Interviewer: The site has a striking phenylalanine, an aromatic ring on a helix with a glutamate and a lysine nearby. It belongs to a RelE/ParE family type II toxin from Candidatus Wolfebacteria, and the binder is a nanobody, numbered sequentially.

Target: MYKIVYTKVFERDFKKLDNSIAKRILDKISELAQNPHNIELLKHSPKDLPNLCKLRMGDWRILFWTDFKNKIITLYAVEHRSKIYRNLE

Starting nanobody: QVQLVESGGGLVRPGGSLRLSCAASGSLGLVIYTGWYRQAPGKQRELVARINFKGDINYADSVKGRFTISRDNAKNAVYLQMNSLKPEDTAVYYCNAYLLLYGVRNYWGQGTQVTVSS

Backbone model:
């Protein structure tokens, strides 16, 4: 099982979610911690955010890094899919 | 590891008041919700009061207007002020914290007994 840590960006994003979305995001985080091997890299990661992964949940995305050696997942952000495409073009 | 320790329980007469406290050891991470549940003998554990990550408070209907939950983030503490106590409030009261702390985690205290009796 992977250890979950998070950034201040993720914390701010999470606190803006309505309760139903927040619950679904937490369920996905729990699934990810058990089995992070079916994950997707962003096609155009920013240079200051290299190797950022995404996990899809409806219209929402959880952005994170995975350290497979140390079994750590770092949650970076949670964003609506349309914002991700505009910000990471 | 988080430990939750309740205090403030006891024996009180109907109409009396008690204040429960729950202290948490260590860093809590991101608190999803925290609050109080209770369990009377032979009954399922039920929600009493809860504060979520947005600061919204939810009370059980049976305690609205009589109980007040509050939180001190600096002390990692949550409190339950119980006024106008009734015999049906007799139960073991459990502090609860649902956290994102190295994973999604659910912590329970050992419980504190509240007895309301003439």
């Amino acid at each position: 099982m992977y250890k979950i840590v998070y950034t201040k960006v993720f914390e701010r994003d999470f606190k803006k979610l309505d309760n139903s979305i927040a619950k679904r995001i937490l369920d996905k985080i729990s699934e990810l911690a058990q089995n992070p091997h079916n994950i997707e890299l962003l096609k155009h990661s920013p240079k200051d955010l290299p190797n950022l992964c995404k996990l899809r949940m409806g219209d929402w995305r959880i952005l994170f890094w995975t350290d497979f050696k140390n079994k750590i997942i770092t949650l970076y952000a949670v964003e609506h899919r349309s914002k991700i495409y505009r910000n990471l073009e | 590891q988080v430990q939750l320790v309740e205090s403030g329980g006891g024996l009180v007469r109907p109409g009396g008041s008690l204040r429960l406290s729950c202290a948490a050891s260590g860093s809590l991470g991101l608190v999803i919700y925290t609050g109080w549940y209770r369990q009377a003998p032979g009954k399922q554990r039920e929600l009493v009061a809860r504060i979520n990550f947005k600061g919204d408070i939810n009370y059980a209907d049976s305690v609205k207007g009589r109980f007040t939950i509050s939180r001190d983030n600096a002390k990692n503490a949550v409190y339950l002020q119980m006024n106008s106590l009734k015999p049906e409030d007799t139960a073991v009261y459990y502090c609860n914290a649902y956290l994102l702390l190295y994973g999604v985690r659910n912590y329970w205290g050992q419980g504190t007994q509240v007895t309301v009796s003439s």

How do they meet?

Designer: Every structure and every verdict on binding here is computed, not measured. The binder's CDR1 and CDR2 loops flank that ring, target Phe14, while CDR3 runs along the target's first strand. Each variant is compared with the incumbent, the best design so far.

Interviewer: What do the binder swaps Leu30→Asp and Asn52→Gln do?

Designer: The predicted effect is strongly negative, with no reliable pose. In CDR1, Leu30 lies against target Tyr6, Glu11 and Phe14, probably a poor place for an acid. In CDR2, Asn52's hydrogen bond to target Asn19 is also at stake.

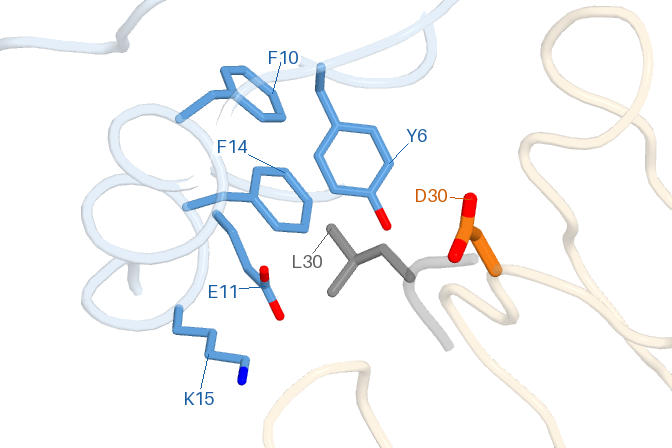
Leu30→Asp near target Tyr6, Glu11 and Phe14, with the old side chain gray, the new one orange and target residues blue. Throughout, dashed lines are the polar contacts of just the one model drawn; some don't hold up in repeat predictions, and the text doesn't count them.

Interviewer: And Leu30→Phe with Tyr102→Trp?

Designer: The model rates it less likely to bind. Phe30 keeps leucine's neighbors but loses its backbone bond to target Tyr6. In CDR3, Trp102 shifts from target Lys3 and Val5 to Tyr2 and Lys3, and binder Leu101 takes over the backbone bond to target Ile4. The larger rings may displace the loops.

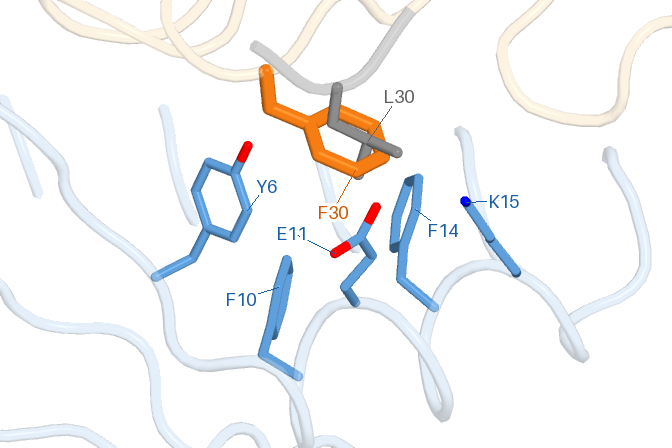
Leu30→Phe beside target Tyr6, Glu11 and Phe14.

Interviewer: Lys54→Val and Tyr102→Met?

Designer: Predicted binding falls sharply, and the placement is uncertain. Lys54, in CDR2, hydrogen-bonds to the backbone of target Lys15 and Leu17, which valine's side chain cannot do. Losing the tyrosine ring may also matter.

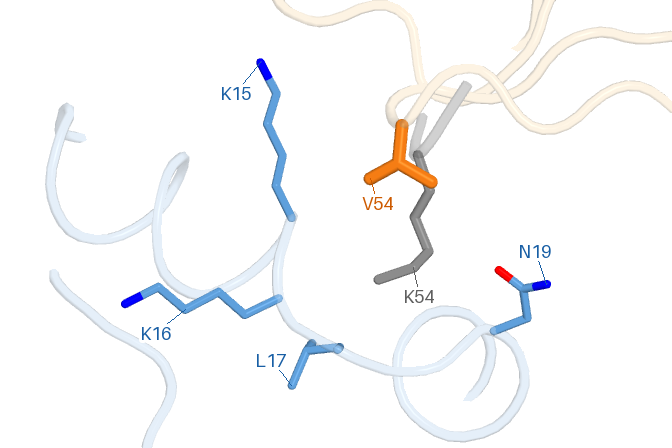
Lys54→Val near target Lys15 and Leu17, overlaid on the earlier pose.

Interviewer: How about Leu30→Asn with Phe53→Val?

Designer: It is far less likely to bind, by the model, and has no dependable pose. Both original residues cover target Phe14, and Phe53 also reaches Lys15 and Ala22. Polar and smaller replacements probably leave that patch underpacked.

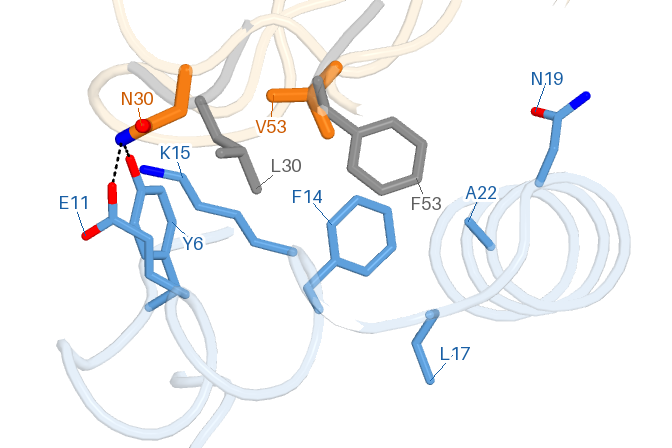
Leu30→Asn and Phe53→Val around target Phe14 and Lys15.

Interviewer: Gly29→Val and Tyr102→Glu?

Designer: A large negative effect is predicted, without a credible complex. Gly29 only grazes target Tyr6, but its flexibility may shape CDR1. Glutamate lacks the ring that rests on target Lys3 and Val5.

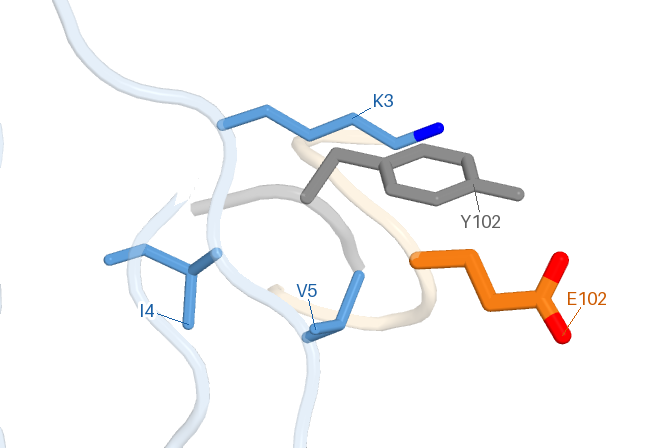
Tyr102→Glu beside target Lys3, Ile4 and Val5.

Interviewer: What about Gly29→Pro with Leu100→Trp?

Designer: The model finds binding much less likely and cannot settle on a pose. Proline restricts the backbone, and tryptophan may be too bulky where CDR3's Leu100 meets target Tyr6 and Phe10.

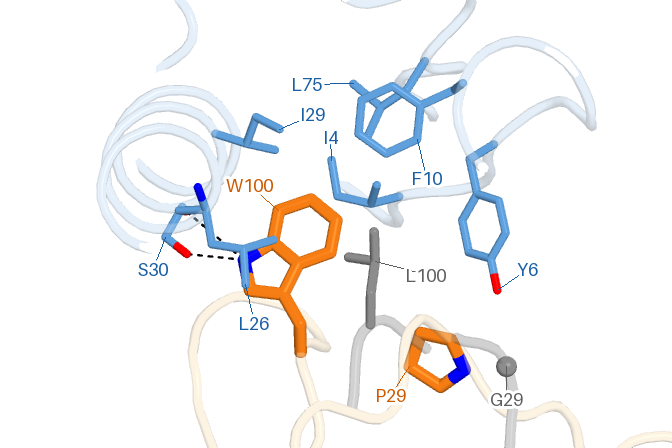
Leu100→Trp and Gly29→Pro near target Tyr6 and Phe10.

Interviewer: Phe53→Ile and Leu101→Asp?

Designer: The predicted effect is positive, so this becomes the incumbent. Ile53 keeps target Phe14 and Lys15. Leu101 had no steady contact, whereas Asp101 pairs its backbone with target Ile4. Binder Leu100 leaves target Tyr6 for Ile4 and Ile29, and binder Val104 gains a backbone bond to target Ser30. A reseated CDR3 may outweigh the lost bonds to target Tyr6 and Asn19, though neither swap can be credited alone.

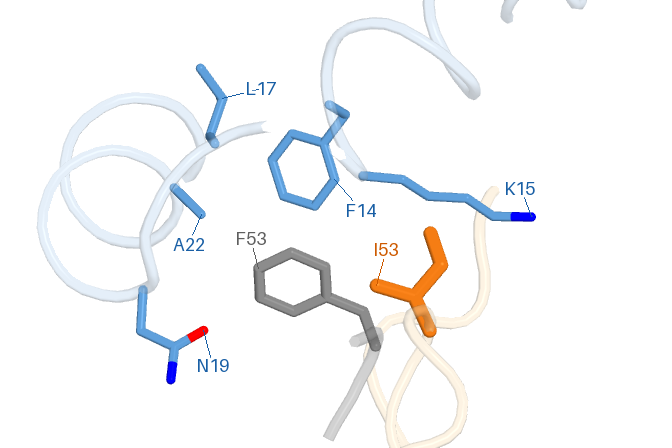
Phe53→Ile beside target Phe14 and Lys15.

Interviewer: From there, Lys54→Ser and Gly103→Asn?

Designer: Binding becomes far less likely in the model, with no trustworthy pose. Lys54 now bonds to target Asn19 and the Leu17 backbone, probably beyond serine's reach. CDR3's Gly103 skims target Ile4, Ser30 and Ala33, where room may be scarce.

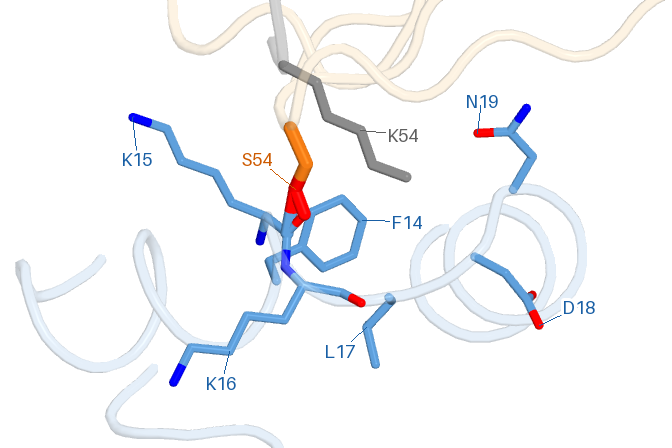
Lys54→Ser near target Leu17 and Asn19.

Interviewer: Asp101→Asn with Tyr102→Asp?

Designer: The prediction is negative. The backbone bond to target Ile4 moves from binder position 101 to 102, while binder Leu100 loses target Ile29 and binder Val104 loses target Ser30. CDR3 seems to slip, and new contacts elsewhere do not compensate.

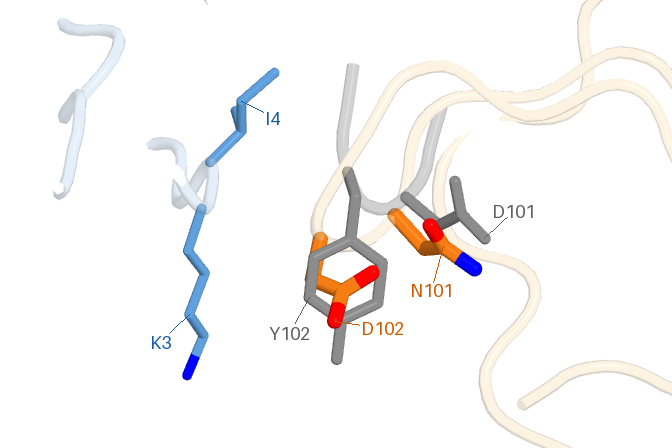
Tyr102→Asp and Asp101→Asn near target Lys3 and Ile4, with the old binder overlaid on the new pose.

Interviewer: Leu30→Met and Val31→Ile?

Designer: This one is more likely to bind, by the model, and both swaps carry forward. Leucine was touching target Tyr6 and Glu11; methionine reaches Tyr6, Phe10 and Phe14. Its flexible chain plausibly fits between the rings. Position 31 has no steady contact either way, but an indirect contribution remains possible.

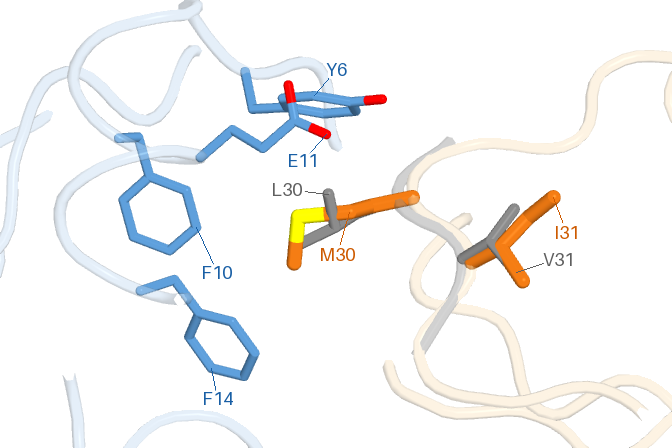
Leu30→Met and Val31→Ile near target Tyr6, Phe10 and Phe14.

Interviewer: Met30→Leu with Tyr102→Pro?

Designer: The predicted effect is heavily negative, leaving no convincing pose. Leucine is tolerated in earlier designs, so proline is the likelier cause. It removes the ring now lying on target Met1, Tyr2 and Lys3, and constrains the backbone beside the strand pairing.

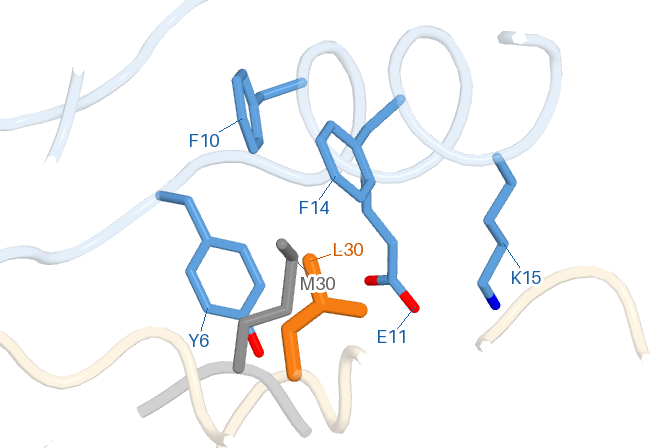
Met30→Leu among target Tyr6, Phe10 and Phe14.

Interviewer: Asp101→Asn and Gly103→Leu?

Designer: By the model, it is less likely to bind. Leu103 reaches target Met1, but Asn101 loses the backbone bond to target Ile4, and binder Leu100 leaves target Leu26 and Ile29. The added bulk may lift CDR3, although asparagine lacked that bond in its other variant too.

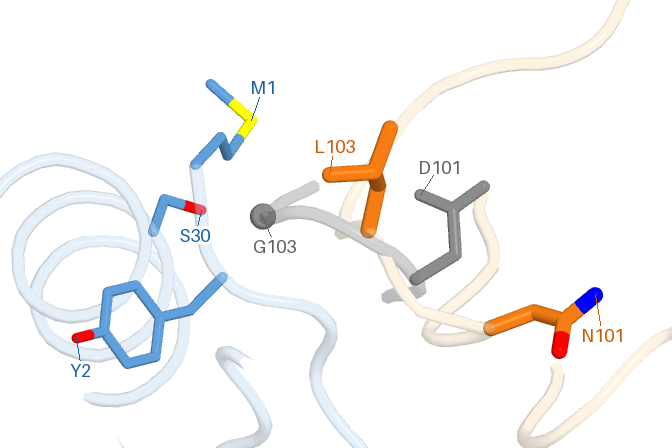
Gly103→Leu and Asp101→Asn, with target Met1, Tyr2 and Ser30.

Interviewer: Gly29→Ser with Tyr102→Phe?

Designer: The predicted effect is large and negative. Ser29 still brushes target Tyr6, and Phe102 keeps target Met1, Tyr2 and Lys3, so the contacts do not explain it.

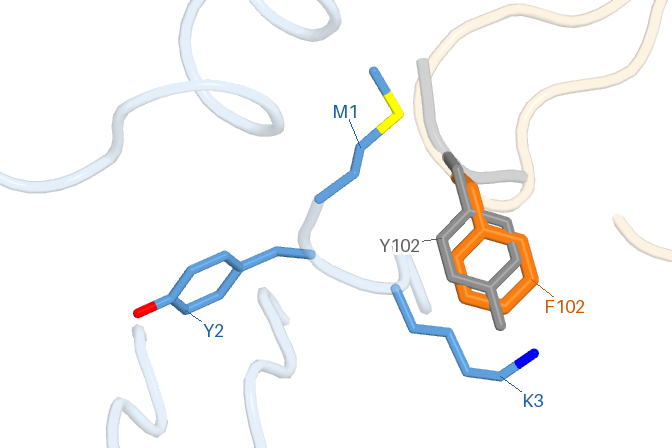
Tyr102→Phe against target Met1, Tyr2 and Lys3.

Interviewer: Asp56→Glu and Tyr98→Glu?

Designer: The model makes this more likely to bind, and it replaces the incumbent. In CDR2, Asp56 had no steady contact, while Glu56 hydrogen-bonds to target Asn19, presumably helped by its extra length. CDR3's position 98 has no steady contact before or after, so its share is unknown.

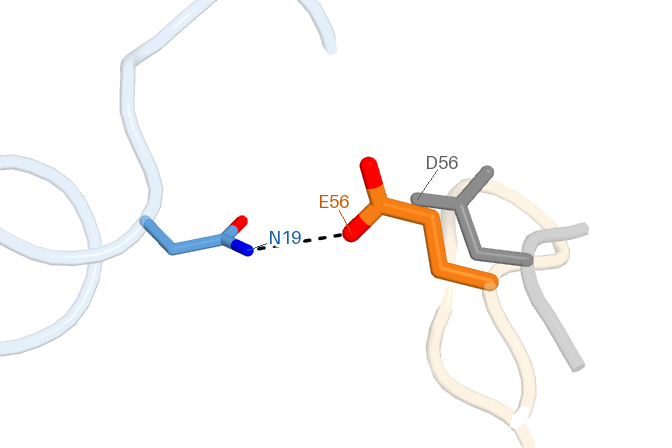
Asp56→Glu beside target Asn19.

Interviewer: Lys54→Leu with Gly103→Glu?

Designer: The prediction turns strongly negative, and no firm pose emerges. Leucine cannot replace lysine's bonds to target Leu17 and Asn19, and glutamate may crowd the gap by target Ile4, Ser30 and Ala33.

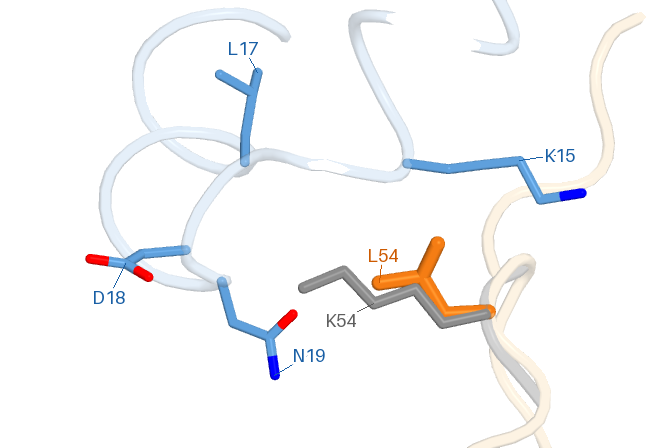
Lys54→Leu near target Leu17 and Asn19, overlaid on the earlier pose.

Interviewer: Asp101→Gly and Tyr102→Ala?

Designer: The computed likelihood of binding drops steeply. Gly101 loses the backbone bond to target Ile4, Ala102 holds no steady contact, and binder Val104 lets go of target Leu26 and Ser30. The trimmed loop probably has too little to anchor it.

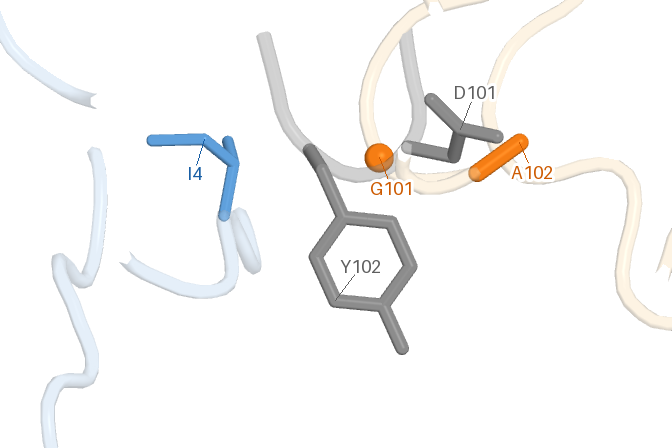
Tyr102→Ala and Asp101→Gly near target Ile4, with the old binder overlaid on the new pose.

Interviewer: Glu56→Asn with Tyr102→Pro?

Designer: It is much less likely to bind, says the model, and its pose is unresolved. Asparagine may fall short of target Asn19, while proline again removes the ring from the target's first three residues.

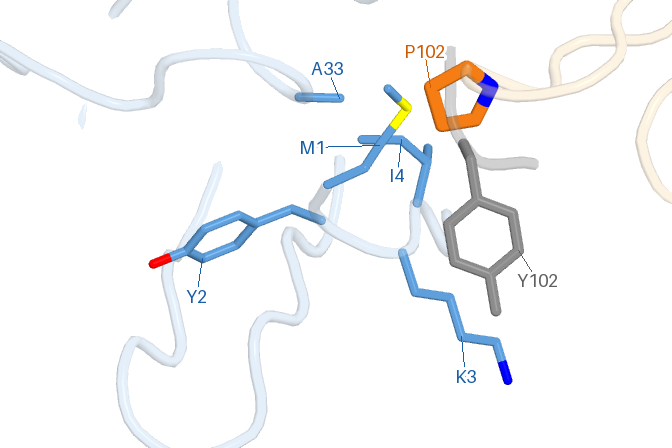
Tyr102→Pro near target Met1, Tyr2 and Lys3.

Interviewer: Leu100→Ile and Gly103→Leu?

Designer: The predicted effect is sharply negative, with no reliable placement. Leu100 nestles among target Ile4, Leu26 and Ile29, where isoleucine's earlier branch may fit poorly. Leu103 kept a pose in another variant, so it is probably not the whole explanation.

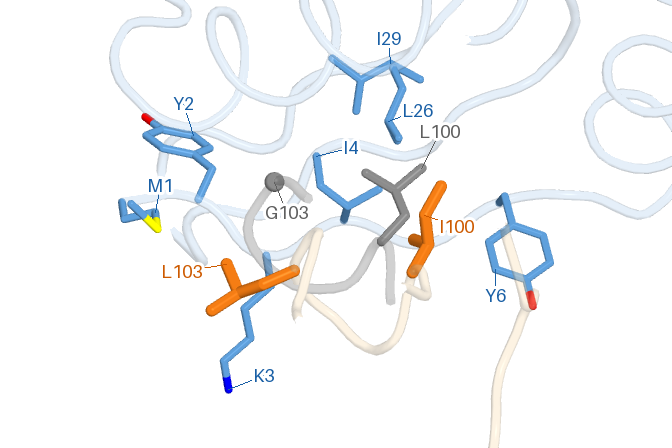
Leu100→Ile and Gly103→Leu near target Ile4, Leu26 and Ile29.

Interviewer: Which design comes out best?

Designer: The one carrying Leu30→Met, Val31→Ile, Phe53→Ile, Asp56→Glu, Tyr98→Glu and Leu101→Asp. By the model, it is far more likely to bind than the start, and its interface is confidently predicted.

Final nanobody: QVQLVESGGGLVRPGGSLRLSCAASGSLGMIIYTGWYRQAPGKQRELVARINIKGEINYADSVKGRFTISRDNAKNAVYLQMNSLKPEDTAVYYCNAELLDYGVRNYWGQGTQVTVSS

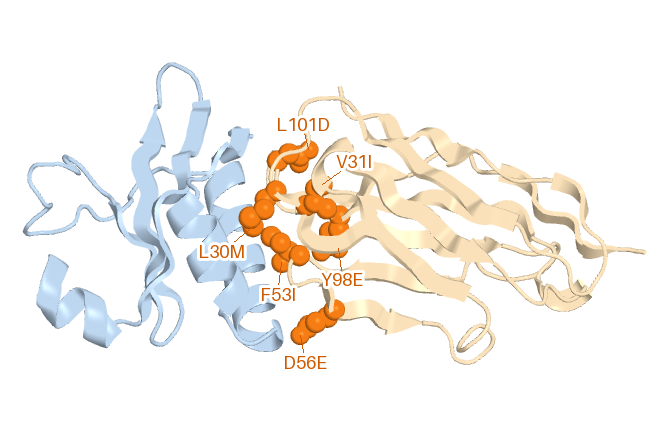
The whole final complex, target pale blue and binder pale orange, with side chains that differ from the start as orange spheres.

Interviewer: What does this target want from a binder?

Designer: The predictions favor medium-sized hydrophobic side chains on two patches. Binder Met30, Ile32 and Ile53 surround target Phe14, with Met30 also covering Tyr6 and Phe10. Binder Leu100 and Val104 meet target Leu26, with Leu100 extending to Ile4 and Ile29.

At the edges, they favor long polar side chains, binder Lys54 and Glu56, reaching target Asn19. They also favor binder Asp101 pairing its backbone with target Ile4, and binder Tyr102 lying across the target's first three residues.

Swaps always come in pairs here, so individual blame is tentative. Still, the predictions argue against short polar residues at binder position 30, against replacing its Lys54, Leu100 or Tyr102, and against adding side chains at its Gly29 or Gly103.